The binder covers a surface of the target, a CBM2 domain-containing protein, made of exposed strand edges, aromatic and aliphatic side chains, and the loops around them. The structures and outcomes described here all come from computational prediction, not measurement, and real binding may differ.

Target sequence: MARRLRGHRHRHHPRPLDSWRVGFTFPDGQRVTHMWDATYGQDGTRVTATAADYNKSVAAGGKLAFGFLGSWDGTNHPPSGLTLNGRACAPV

Starting minibinder, 89 residues: QGFGRIAVVLTDEYRAPVLTDVSPPPFSGDYELAREFVESVIRSRDEELLDAAEIILEVQIENARKLKDEERYRFYQSLLEEVRRARAQ

Predicted starting complex, target first:
Amino acid sequence: MARRLRGHRHRHHPRPLDSWRVGFTFPDGQRVTHMWDATYGQDGTRVTATAADYNKSVAAGGKLAFGFLGSWDGTNHPPSGLTLNGRACAPV
Amino acid sequence: QGFGRIAVVLTDEYRAPVLTDVSPPPFSGDYELAREFVESVIRSRDEELLDAAEIILEVQIENARKLKDEERYRFYQSLLEEVRRARAQ
């Protein structure tokens, strides 16, 4: 219950991160084949991206980024269920 | 079949990854691919891709700064300036 609901919520009470792990779910059986600026793991449809040593510290309100290549067969819908350190990400 | 994605997370907004059908370059050491990516985004005039490119470059600049990697710092900084200049036209 950390979110504040007001006509335009832009914030999640930002805090610095000592490390980060992003999670997301593939809907169509996609698999990660390569990832940079993070280390991936994948268990079925669930993917994790764990920070590298050089980008794990993120200032309050800061940004993080990584990229990956994947493989697909049939359809390639975008991932869902995005989390940062276990907390759900706001929809875009 | 293959696909590429770039994930950008704004920790104060927890913004979801920006989707791209372009194979984004690995930024760790492939300057030519990073330049081609930036040039492609500039030519696209796609505001969402331009927003994402600026954020990605800001992250890479900060990573280079933390590692004291002056070559990468200057390289990514020059690309960010190029994107900003193109957007100001």

At the start, the binder's first strand pairs with the target's backbone from G62 to W72, and its second strand lies along the target's C-terminal stretch. A proline-rich binder loop rests on target W36, while the binder's second helix covers target Y54 and K63 to A65. Each variant makes its replacements in the binder, starting from the best design so far.

## Variant 1: K66D

K66D yields a binder predicted to grip the target far less firmly than the starting design. The lysine, in the second helix, donates a hydrogen bond to the backbone of target S57. Aspartate is shorter and cannot donate that bond, which may matter, but the variant has no reliable placement in which to check. Lysine stays.

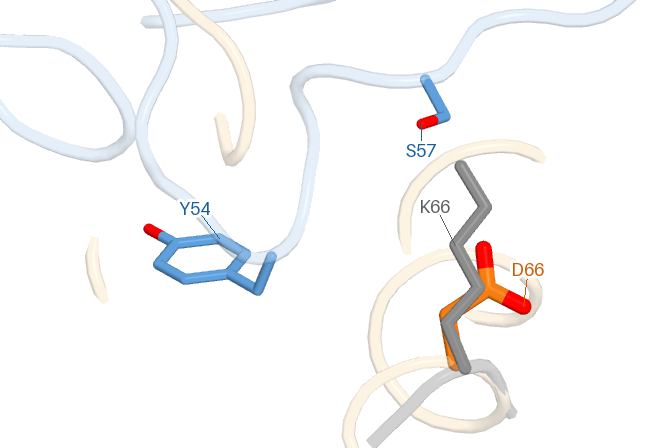
K66D laid onto the earlier design's pose, with the old side chain gray, the new one orange, and target Y54 and S57 blue. The close-ups each come from a single predicted structure, whose polar contacts are dashed; a bond that most other predictions lack is treated as absent in the text.

## Variant 2: D12T

The prediction for D12T is that binding goes up. In the loop between the binder's strands, aspartate touches target P14 and G61, whereas threonine keeps only P14. Elsewhere, the backbones of binder P24 and F27 gain hydrogen bonds to target W36 and D37, while side-chain bonds to target R87 and D37 and a contact with L84 disappear. A neutral residue may suit this loop better, though so mixed an exchange gives no clear cause. D12T is carried forward.

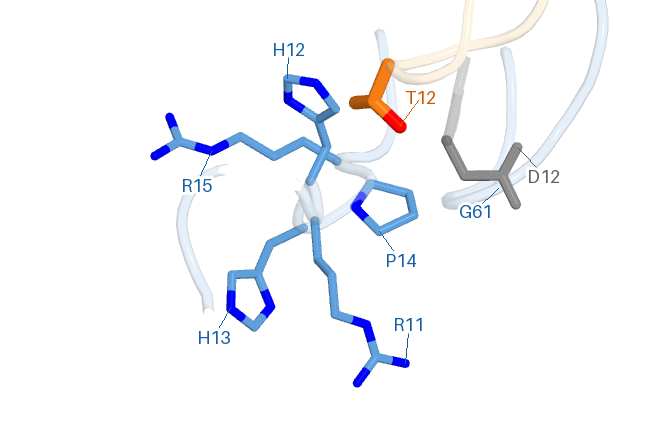
D12T beside target R11 to R15 and G61.

## Variant 3: I55Y

Under I55Y, modelled binding is far worse than for the best design so far. The isoleucine, in the second helix, lies against target K63, and with tyrosine no dependable bound arrangement emerges. The ring may be too large for the space between helix and target strand. Isoleucine is retained.

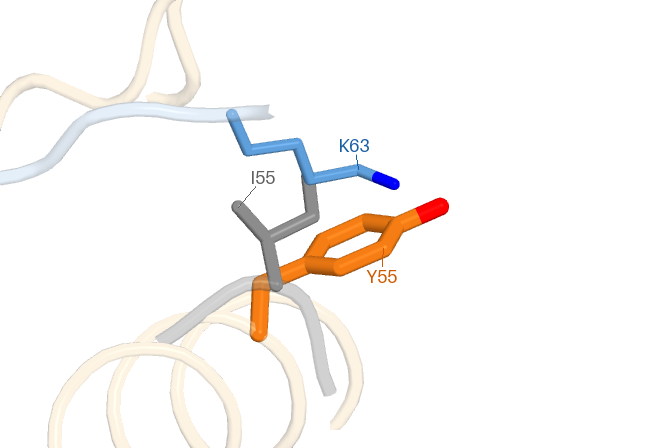
I55Y next to target K63.

## Variant 4: T12L

T12L gives a binder expected to hold the target far less firmly. Threonine rests on target P14, but the leucine variant cannot be placed with confidence. Perhaps the loop accommodates a small polar side chain more easily than a larger hydrophobic one. Threonine remains.

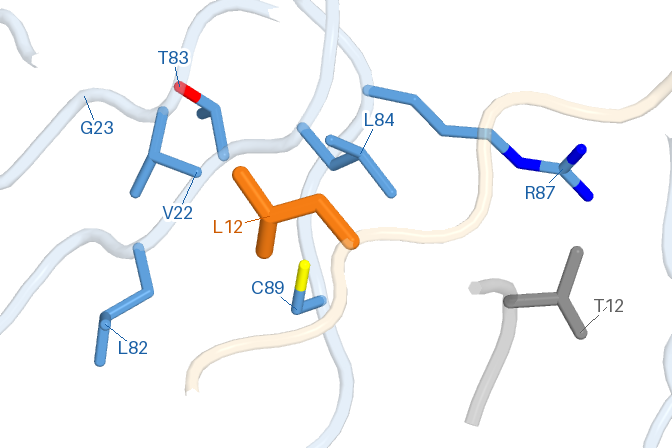
T12L laid onto the earlier design's pose, with target V22, L82, L84, R87 and C89.

## Variant 5: A7D

For A7D, the forecast is that binding falls sharply. The alanine, in the middle of the first strand, both pairs with the backbone of target F66 and sits against that residue. How the variant would dock is uncertain, but burying a carboxylate beside a phenylalanine is likely to be costly. The replacement is dropped.

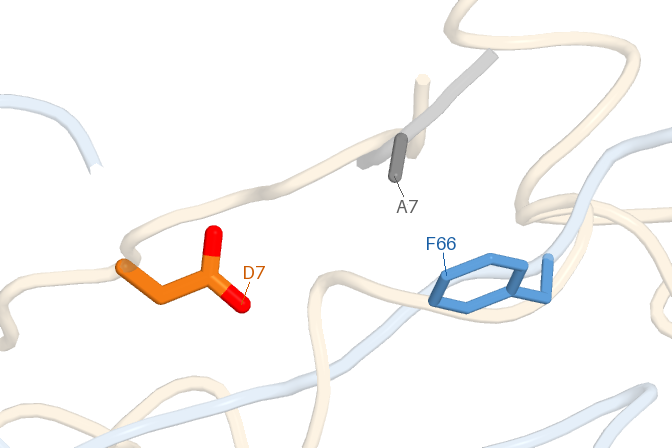
A7D laid onto the earlier design's pose, beside target F66.

## Variant 6: G4V

With G4V, predicted binding is essentially unaffected. This first-strand glycine only grazes target F68 and L69, and valine does little more, brushing G70 as well. The added carbons seem to find nothing substantial to bury against, and glycine is kept.

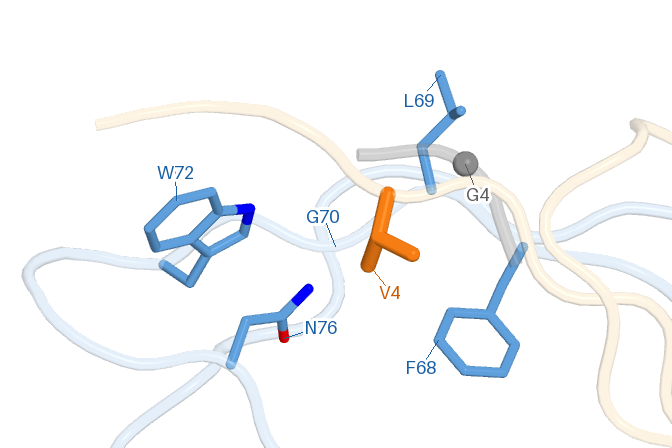
G4V near target F68, L69, G70, W72 and N76.

## Variant 7: I6Y/T11G

I6Y/T11G yields a binder computed to grip more firmly than the best design so far. Both positions are in the first strand. Where isoleucine only skims target F66 and G67, tyrosine nestles against target F26 and F68, pairs with the F68 backbone and hydrogen-bonds to N76. Glycine at binder position 11 gives up threonine's contact with target L17 and its backbone pairing with G62.

The pose also shifts, and the strand changes register, so that binder Y6 takes the backbone partner that R5 has at the start. Binder V8, L10 and P17 gain contacts with target F68, L84 and F24 respectively, while binder L67 leaves target Y54. A ring among aromatics, with a partner for its hydroxyl, is an attractive explanation, but glycine's flexibility could also enable the shift. Both replacements are carried forward.

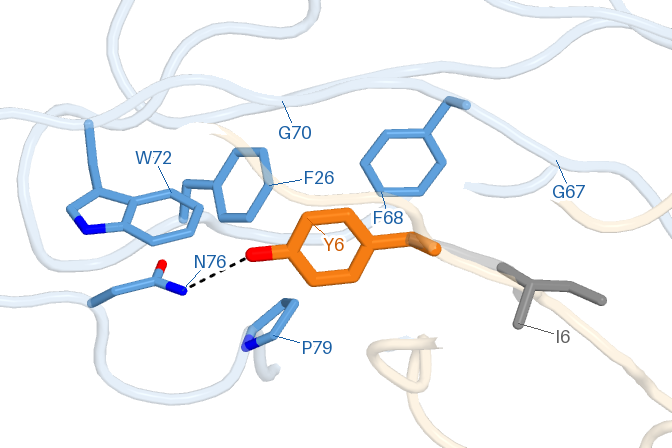
I6Y among target F26, F68, W72, N76 and P79.

## Variant 8: Y6N/S23D

The prediction for Y6N/S23D is that binding goes down. Asparagine keeps the pairing and packing with target F68 but loses F26 and N76, and binder P17 comes away from target F24 and F68. In the proline-rich loop, aspartate touches target W36 as serine does. Either the missing ring or the new charge could be responsible, and neither replacement is kept.

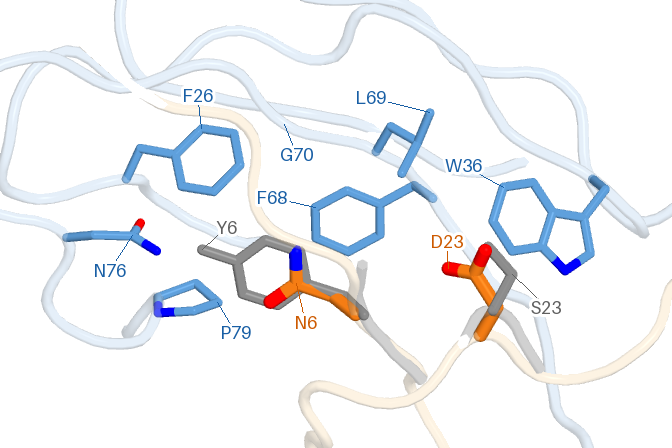
Y6N/S23D with target F26, W36, F68 and N76.

## Variant 9: R5F/V8A

Under R5F/V8A, binding is modelled as worse. In the first strand, arginine lies on target L69, whereas phenylalanine makes only glancing contact with target F66 to F68. Alanine loses valine's packing against target F66 and F68 and pairs with L64 instead. The pose shifts, taking binder Y6 away from target F26. That slippage plausibly explains the loss, but this variant cannot assign it to either replacement. Both are discarded.

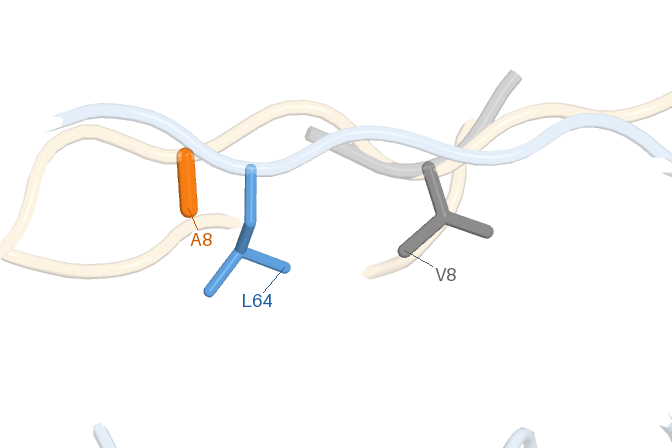
V8A beside target L64, with the old binder laid onto the new pose.

## Variant 10: P17R

P17R produces a binder predicted to grip the target far more firmly. In the second strand, proline contacts target F24, F68 and P79, while arginine lies against V92. Around it, binder Y6 gains target P79, binder L10 gains target C89, and binder T12 gains target L17. Some contacts go, including the salt bridge from binder E58 to target K63.

The arginine's own contact hardly accounts for so large a gain. Proline lacks a backbone NH and fits poorly in a regular strand, so removing it may let both strands settle better. P17R is carried forward.

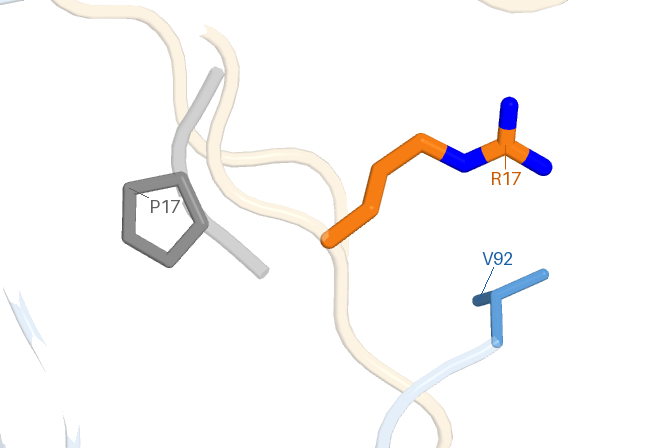
P17R beside target V92, with the old binder laid onto the new pose.

## Variant 11: S23D

For S23D alone, computed binding is down against the new best design so far. Serine sits on target W36, but aspartate finds no lasting partner. Binder P24 loses its hydrogen bond to that tryptophan and P26 its packing there, while binder F27 moves onto target W36, F66 and G67. A charge that prefers water may be rearranging the loop. This replacement could therefore have contributed to the Y6N/S23D result, and serine stays.

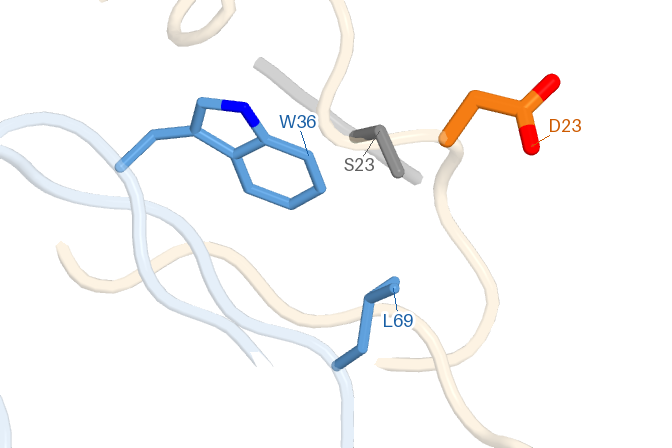
S23D near target W36 and L69.

## Variant 12: T12L

Under T12L, now in a changed background, expected binding is worse. Threonine here touches target L17 and V58 and hydrogen-bonds to the backbones of G61 and G62. Leucine adds target P14 and P16 but loses the G61 bond, and binder S23 and P24 lose interactions with target W36. The extra hydrophobic contact apparently does not repay the missing hydroxyl, so threonine is kept again.

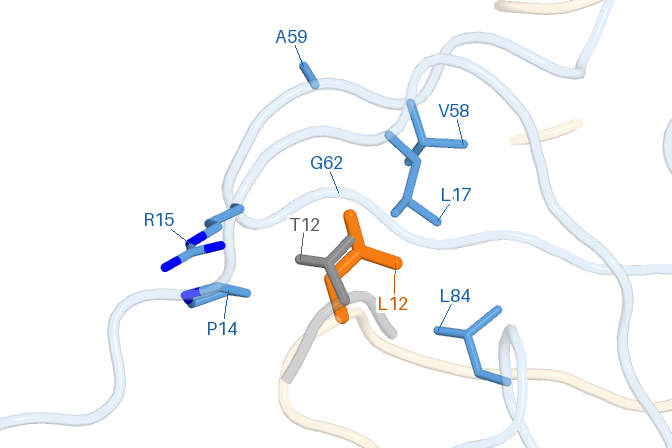
T12L among target P14, L17, V58 and G62.

## Variant 13: V59E

V59E yields a binder modelled to hold on less firmly. From the second helix, valine covers target K63 and L64. Glutamate touches only K63, without forming a salt bridge, and binder N63 loses target N55. The site seems to reward nonpolar packing despite the nearby positive charge. Valine remains.

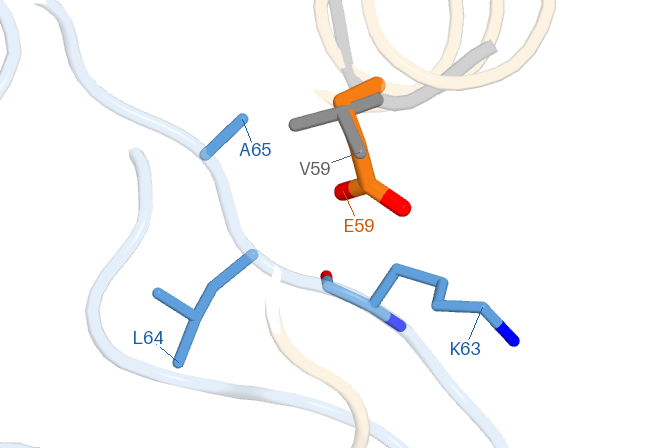
V59E facing target K63, L64 and A65.

## Variant 14: P24Y

The forecast for P24Y is that binding stays about level. The loop proline contacts target W36 and G67, with a backbone hydrogen bond to W36. Tyrosine also reaches target D37, A65 and F66, and bonds instead to D37 and the A65 backbone. Losses between binder S23 and target W36, and binder A16 and target C89, may offset this broader footprint. Proline is retained.

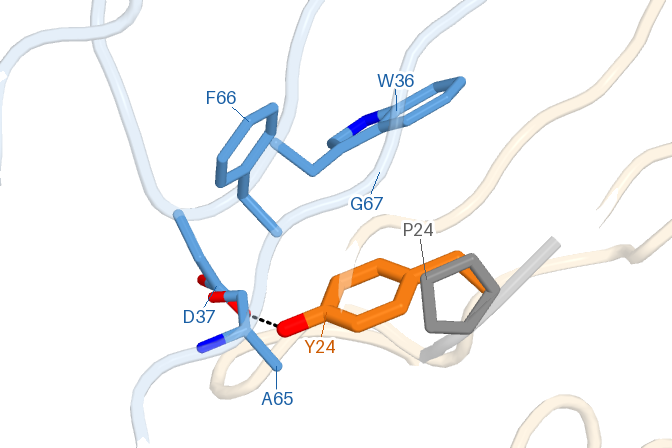
P24Y with target W36, D37 and A65 to G67.

## Variant 15: R15Y

With R15Y, predicted binding is worse. This second-strand arginine lies on target A90, whereas tyrosine makes no consistent contact, although binder V8 picks up target F68. A long, flexible side chain may follow this surface more easily than a rigid ring. Arginine stays.

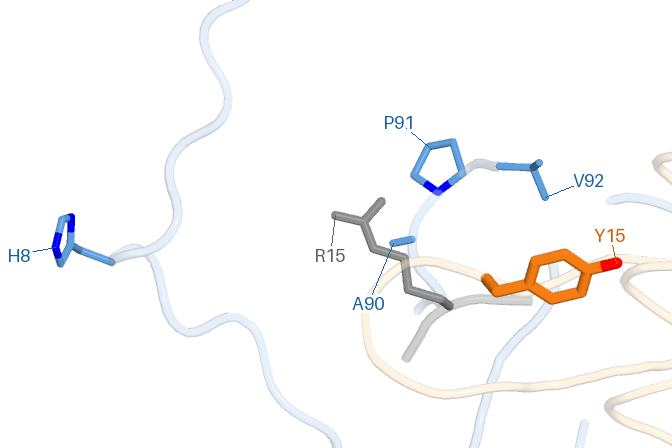
R15Y near target H8 and A90 to V92.

## Variant 16: V8A

V8A gives a binder expected to grip about as firmly as the best design so far. Alanine preserves valine's backbone pairing and packing with target F66, though binder L10 loses target L84 and C89. This tolerance suggests that R5F, or the combination, lies behind the R5F/V8A result, with the caveat that P17R has been added since. V8A is not adopted.

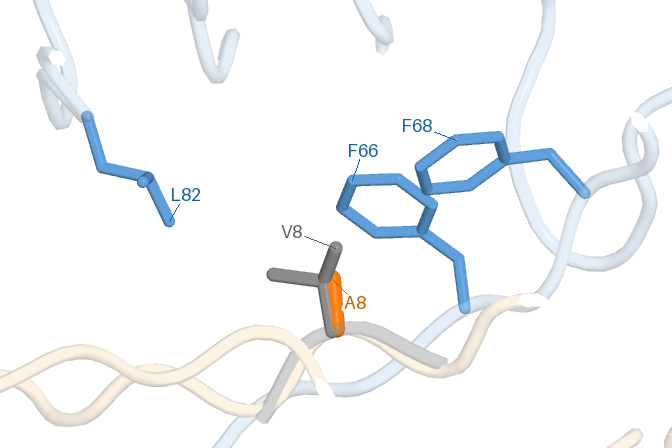
V8A beside target F66, F68 and L82.

## Variant 17: Y14D/P26W

For Y14D/P26W, the model has binding going down. In the second strand, aspartate keeps tyrosine's contacts with target R87, C89 and A90 and adds a salt bridge to R87, but loses L84. In the loop, tryptophan has no stable contact where proline rests on target W36, and binder S23 and P24 lose interactions there too. Lost packing at either site could outweigh the salt bridge. Both replacements are dropped.

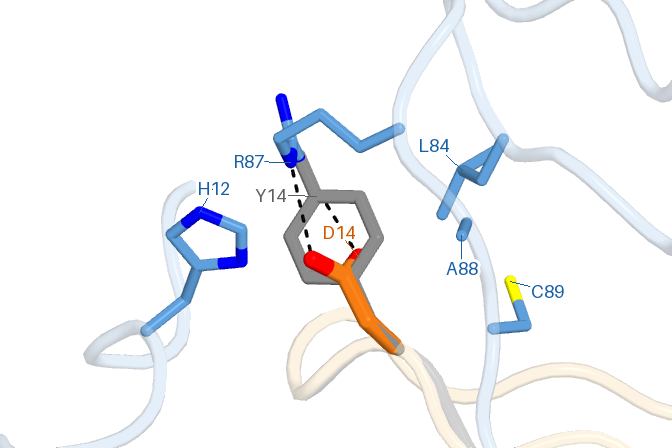
Y14D among target H12, L84, R87 and C89.

## Variant 18: V59I

Under V59I, computed binding is much the same. Isoleucine keeps valine's contacts with target K63 and L64 and adds A65, while binder Q60 loses its hydrogen bond to target D37. Together with V59E, this suggests that nonpolar character matters more here than an extra carbon. Valine is kept.

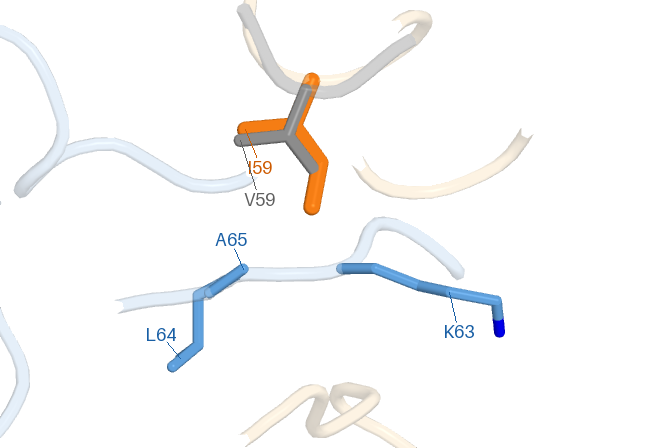
V59I facing target K63, L64 and A65.

## Variant 19: T12F/R15G

T12F/R15G yields a binder predicted to grip less firmly. Phenylalanine keeps the backbone pairing with target G62, but trades L17 and V58 for P14 and G61 and loses the hydrogen bond to G61. Glycine scarcely reaches target A90, where arginine rests, and binder Y14 comes off target L84 and R87. Other replacements at each position also weaken modelled binding, so either may contribute. Neither is carried forward.

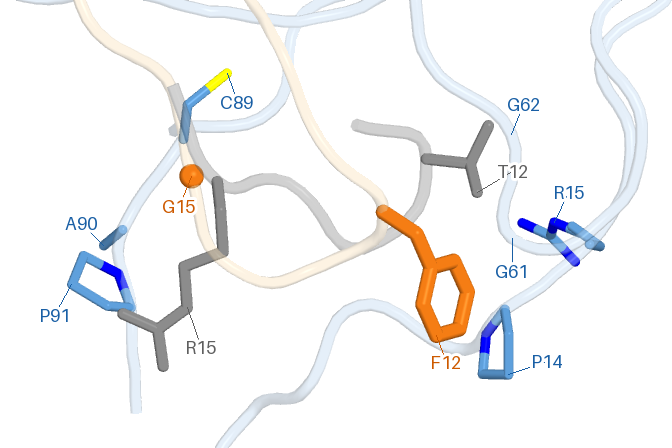
T12F/R15G with target P14, G61, G62, C89 and A90.

## The best design and what the target favors

The best design overall is variant 10, which carries I6Y/T11G/D12T/P17R. It is predicted to bind far better than the start, and its interface is modelled with confidence.

Its sequence: QGFGRYAVVLGTEYRARVLTDVSPPPFSGDYELAREFVESVIRSRDEELLDAAEIILEVQIENARKLKDEERYRFYQSLLEEVRRARAQ

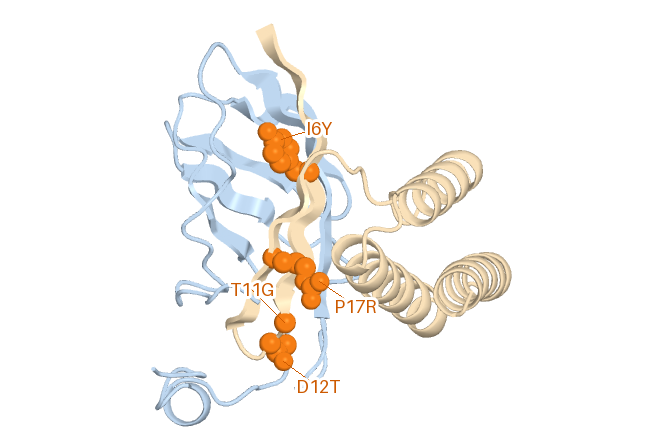
The whole final complex, with the target pale blue, the binder pale orange, and side chains that differ from the start as orange spheres.

The predictions favor a binder whose first strand pairs with target G62 to W72 through its even-numbered positions from 2 to 12. On that strand, they favor tyrosine at 6, against target F26, F68 and P79 and bonded to N76, although its benefit is seen only together with glycine at 11. Position 8 accepts valine or alanine against target F66, leucine at 10 meets target V22, L64, L84 and C89, and small, neutral threonine does best of the residues tried at 12.

In the second strand, the favored design has tyrosine at 14 over target L84, arginine at 15, and arginine in place of proline at 17. Its loop keeps uncharged residues around target W36, with proline or tyrosine at 24. Its helix sets branched aliphatic side chains at 55 and 59 against target K63, and lysine at 66 within reach of the target's S57 backbone.

The predictions argue against acidic replacements at binder positions 23, 59 and 66, and at 7 in the original register. They also disfavor tyrosine at 15 or 55 and bulky hydrophobic residues at 12. Added contacts alone do not ensure better predicted binding, so a replacement is best judged together with its effect on the strand pairing and on the loop covering target W36.